# Reading a minibinder's interface with an Anaerococcus ATPase domain

The binder covers a helical surface where a stretch of acidic side chains lies beside a patch rich in isoleucine and leucine. This surface belongs to the target, a histidine kinase/HSP90-like ATPase domain-containing protein from Anaerococcus.

Target sequence: MDTISLTIPPKTIYLKSMRLLAASLASDIGFDIEEVEDIRVVVSEAINYKMSDRNIKINFYTKENLMKVEVIGKDREIEEENLKIKQIILEQLADKVEVFEDKIILTKEK

Starting binder, 64 residues long: NEPDVTFVLRLTARKYRMFLRIIEALEKFPGRPLWEYLGEKDGIVYVSVTVTETAKEMLVRIFQ

All structures and binding effects here are computed, not measured. Each variant is compared with the parent sequence, meaning the best design so far. Replacements are always in the binder.

## Helix 1 along the acidic stretch and nonpolar patch

What follows from R to I at position 21 with L to I at position 26?

Prediction: The pair is strongly deleterious. In the parent sequence, binder R21 forms a salt bridge with target D38 and a hydrogen bond to the backbone of target Q92, while binder L26 rests against target I88. The variant cannot be placed reliably, so its contacts are unknown.

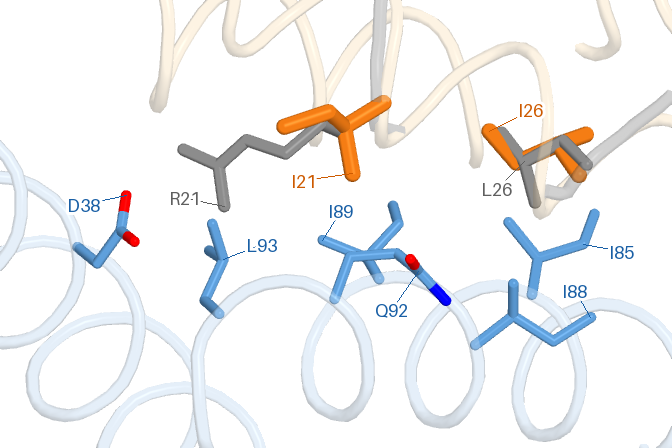
Positions 21 (R to I) and 26 (L to I), overlaid on the parent's pose near target D38, I88 and Q92, with old side chains gray, new ones orange and target residues blue. Throughout, dashed lines are the polar contacts of just the one model drawn; some don't hold up in repeat predictions, and the text doesn't count them.

How about R to I at position 14 with F to H at position 29?

Prediction: Affinity is higher, and both replacements enter the parent sequence. Binder I14 keeps contact with target I33 and E34 and adds E37, while binder H29 still meets target I88. Closer packing may help, but neither replacement is tested alone.

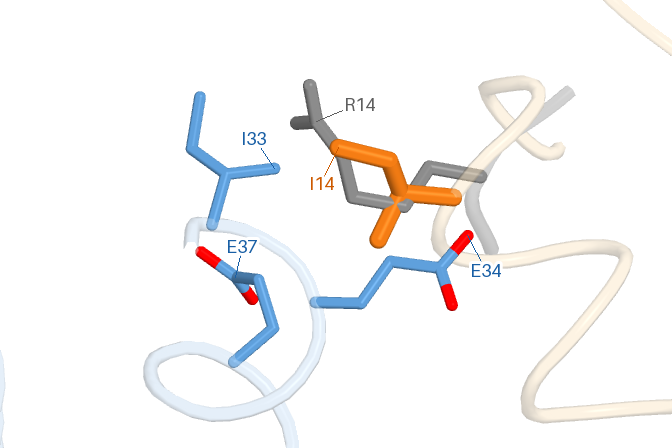
R to I at position 14, beside target I33, E34 and E37.

What do K to D at position 15 and R to H at position 17 do?

Prediction: They lower affinity. Binder K15's salt bridge with target E37 gives way to two neighboring negative charges, and binder R17's bridge with target E34 becomes a hydrogen bond. Both changes probably weaken attraction to the acidic stretch.

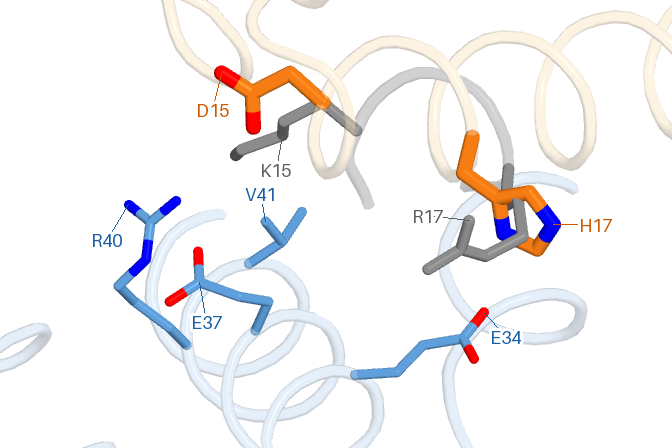
K to D at position 15 and R to H at position 17, near target E34 and E37.

How does K to N at position 15 fare with A to M at position 25?

Prediction: Affinity is much lower. Asparagine loses the salt bridge with target E37. Methionine reaches beyond target Q92 to I88, I89 and L93, but binder R21 loses its backbone hydrogen bond, suggesting that the added bulk displaces neighbors.

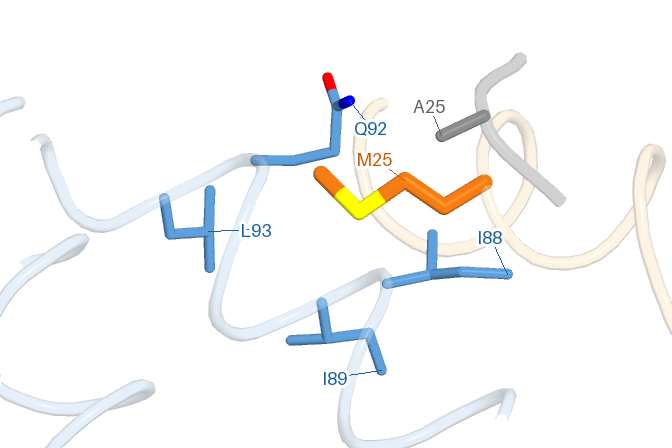
A to M at position 25, among target I88, I89, Q92 and L93.

What about L to K at position 26?

Prediction: This replacement is deleterious. Leucine lies against target I85 and I88, whereas lysine only grazes them. A charged side chain seems poorly suited to these nonpolar partners.

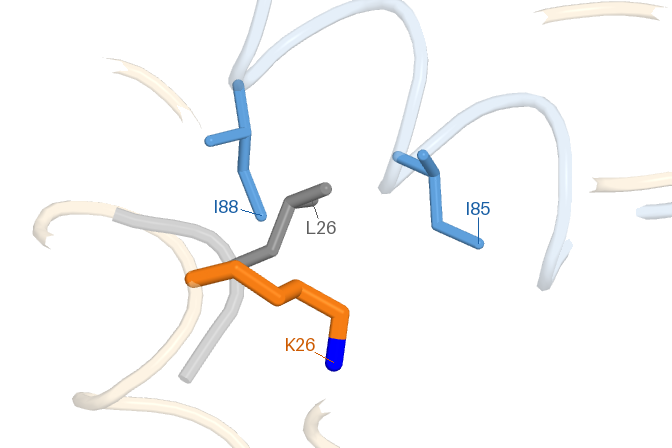
L to K at position 26, facing target I85 and I88.

And R to Q at position 21 with L to A at position 26?

Prediction: Affinity falls. Glutamine keeps the hydrogen bond to target Q92 but loses the salt bridge with D38, and the short alanine scarcely reaches target I88. A new bridge from binder R17 to target D38 apparently does not compensate.

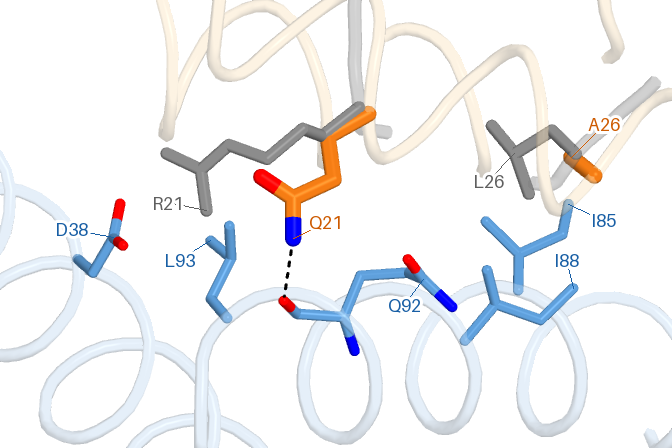
R to Q at position 21 and L to A at position 26, near target D38, I88 and Q92.

## Helix 2 and the charged contacts of both helices

What happens with A to I at position 55?

Prediction: The replacement is beneficial and is carried forward. Alanine has no lasting target contact, whereas isoleucine reaches from helix 2 to target I85. Covering this nonpolar side chain plausibly explains the gain, although binder M58 loses its own contact there.

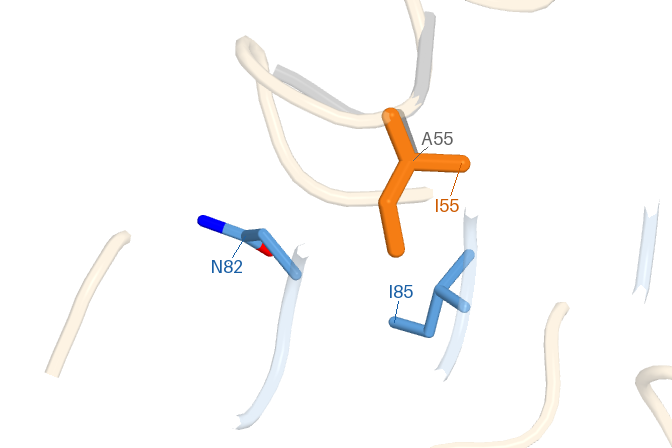
A to I at position 55, beside target N82 and I85.

Where does R to T at position 21 with R to H at position 61 lead?

Prediction: The variant has lower affinity. Binder R21 now bridges to target E34 and D38 and bonds to Q92; threonine does none of this. At position 61, histidine still meets target E45 and N48 but loses the E45 salt bridge. Either loss could matter.

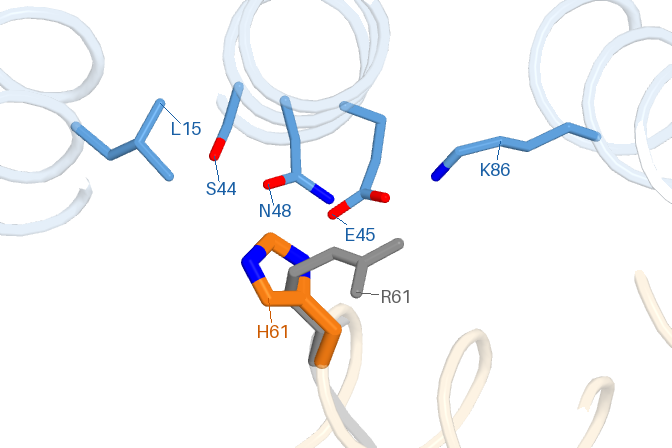
R to H at position 61, near target E45, N48 and K86.

What does R to L at position 21 do alone?

Prediction: Affinity drops sharply. Leucine gives up both salt bridges and the hydrogen bond, and only brushes target Q92. This single replacement suggests that arginine's polar contacts are central to the interface.

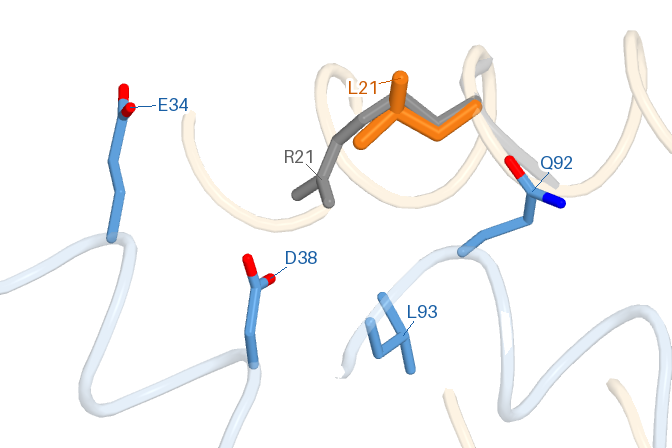
R to L at position 21, near target E34, D38 and Q92.

How about K to N at position 15 with R to K at position 61?

Prediction: Together they are deleterious. Asparagine again loses the bridge with target E37. Lysine preserves the charge at position 61 but hardly contacts target E45 and N48, perhaps because it lacks arginine's reach and broad hydrogen-bonding tip.

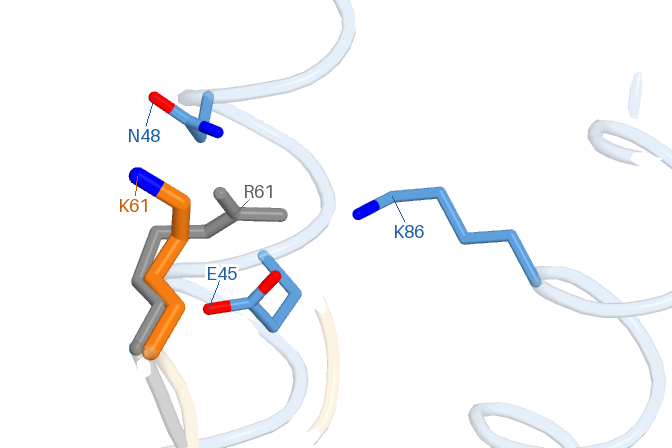
R to K at position 61, near target E45, N48 and K86.

## In and around the binding face

What is the effect of K to E at position 28?

Prediction: The charge reversal is neutral, and the parent sequence stays. Neither side chain holds a contact with the target, which probably explains the indifference.

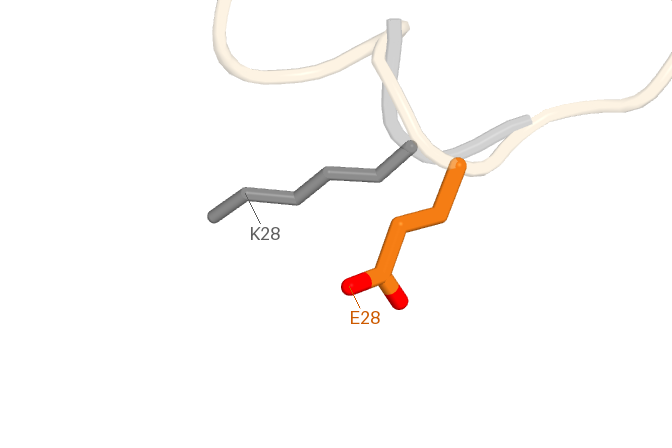
K to E at position 28, with no target residue close by.

What comes of M to R at position 18?

Prediction: Affinity is about the same, and methionine is retained. It nestles against target E37, V41 and L93, whereas arginine keeps L93 and forms a salt bridge with D38. Binder K15 meanwhile loses its bridge, so gains and losses may cancel.

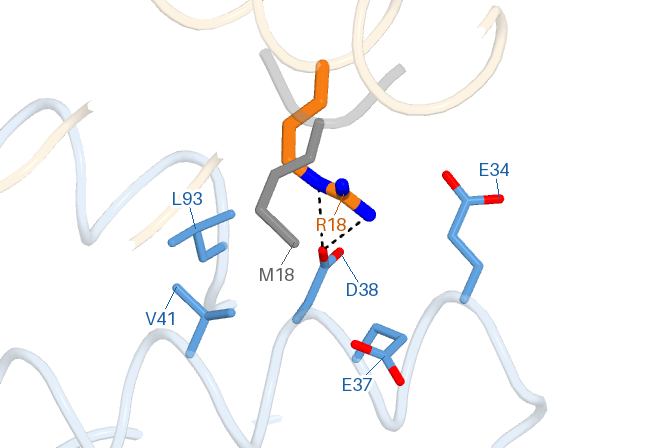
M to R at position 18, among target E37, D38, V41 and L93.

How do A to F at position 25 and L to I at position 26 fare?

Prediction: Affinity is far lower. Phenylalanine adds contact with target I88, position 26 shifts from target I88 to I89, and binder R21 loses its hydrogen bond to target Q92. Crowding at position 25 is again plausible, but the effects cannot be separated.

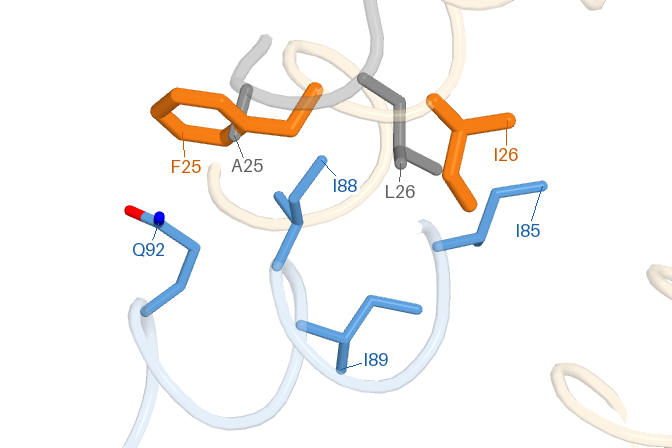
A to F at position 25 and L to I at position 26, near target I88, I89 and Q92.

What about L to I at position 38?

Prediction: This replacement is neutral and is not kept. The position lies on the binder's second strand, where neither isomer steadily touches the target.

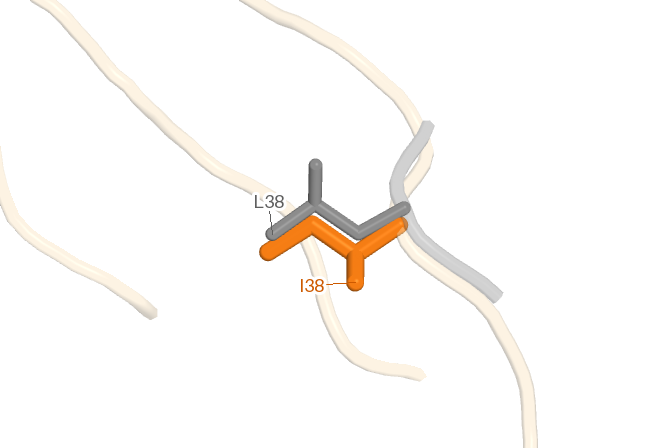
L to I at position 38, with no target residue nearby.

What follows from R to T at position 21 with I to T at position 22?

Prediction: The combination is strongly deleterious. Arginine's salt bridges and hydrogen bond disappear, and position 22 keeps target I89 but loses Q92. The smaller, more polar threonine may also cover this patch less well than isoleucine.

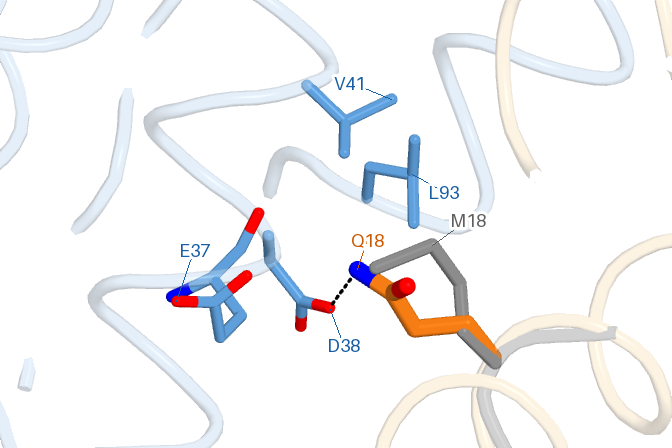
R to T at position 21 and I to T at position 22, near target E34, D38, I89 and Q92.

What does P to L at position 30 do?

Prediction: Affinity is much higher, and the replacement is kept. Proline makes no steady contact, while leucine settles against target I85. Binder I22, L26 and H29 gain contacts with target L93, I85 and K84, respectively. Added nonpolar burial probably helps, and removing proline may let the end of helix 1 sit better.

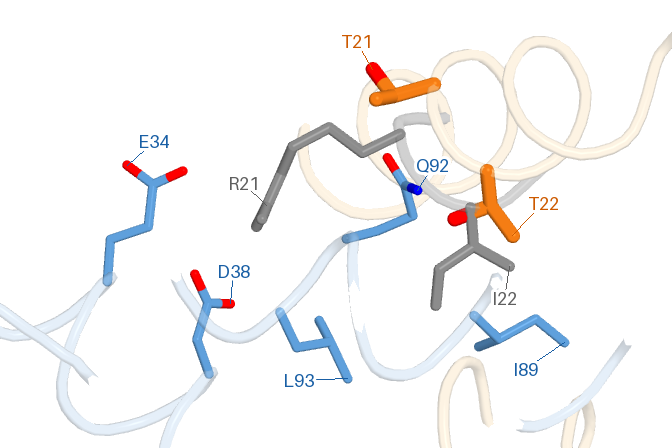

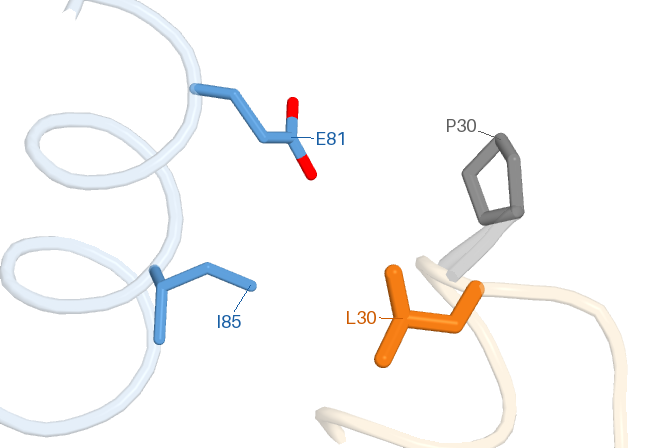

P to L at position 30, beside target E81 and I85.

## What this target wants from a binder

The best design combines I14, H29, L30 and I55, and its predicted affinity is much higher than that of the start.

Final sequence: NEPDVTFVLRLTAIKYRMFLRIIEALEKHLGRPLWEYLGEKDGIVYVSVTVTETIKEMLVRIFQ

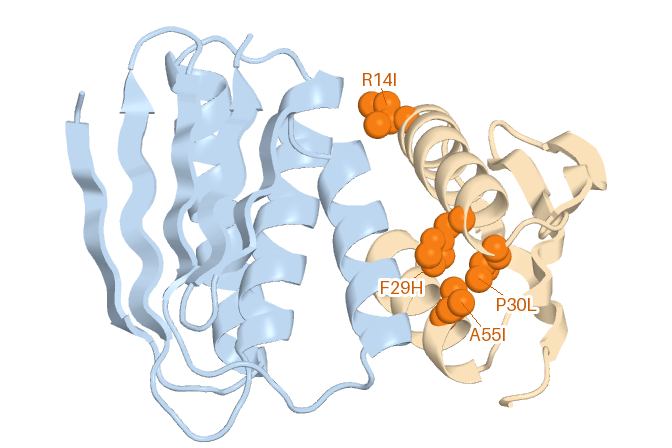
The final complex, with the target pale blue, the binder pale orange and side chains that differ from the start as orange spheres.

The predictions favor positive side chains opposite the target's acids. Binder R21 has the clearest support, linking target E34, D38 and the Q92 backbone. Binder K15, R17 and R61 pair with target E37, E34 and E45, respectively, although their support comes from double replacements.

They also favor nonpolar coverage of target I85, I88, I89 and L93. Binder L30 and I55 each improve the design while reaching I85, alongside binder M18, I22, L26 and M58. Position 18 tolerates arginine, and positions 28 and 38 are indifferent to the replacements tried.

The predictions argue against replacing binder R21 or putting lysine at position 26 and, less certainly, against an acid at position 15, bulk at position 25 or a shorter side chain at position 61.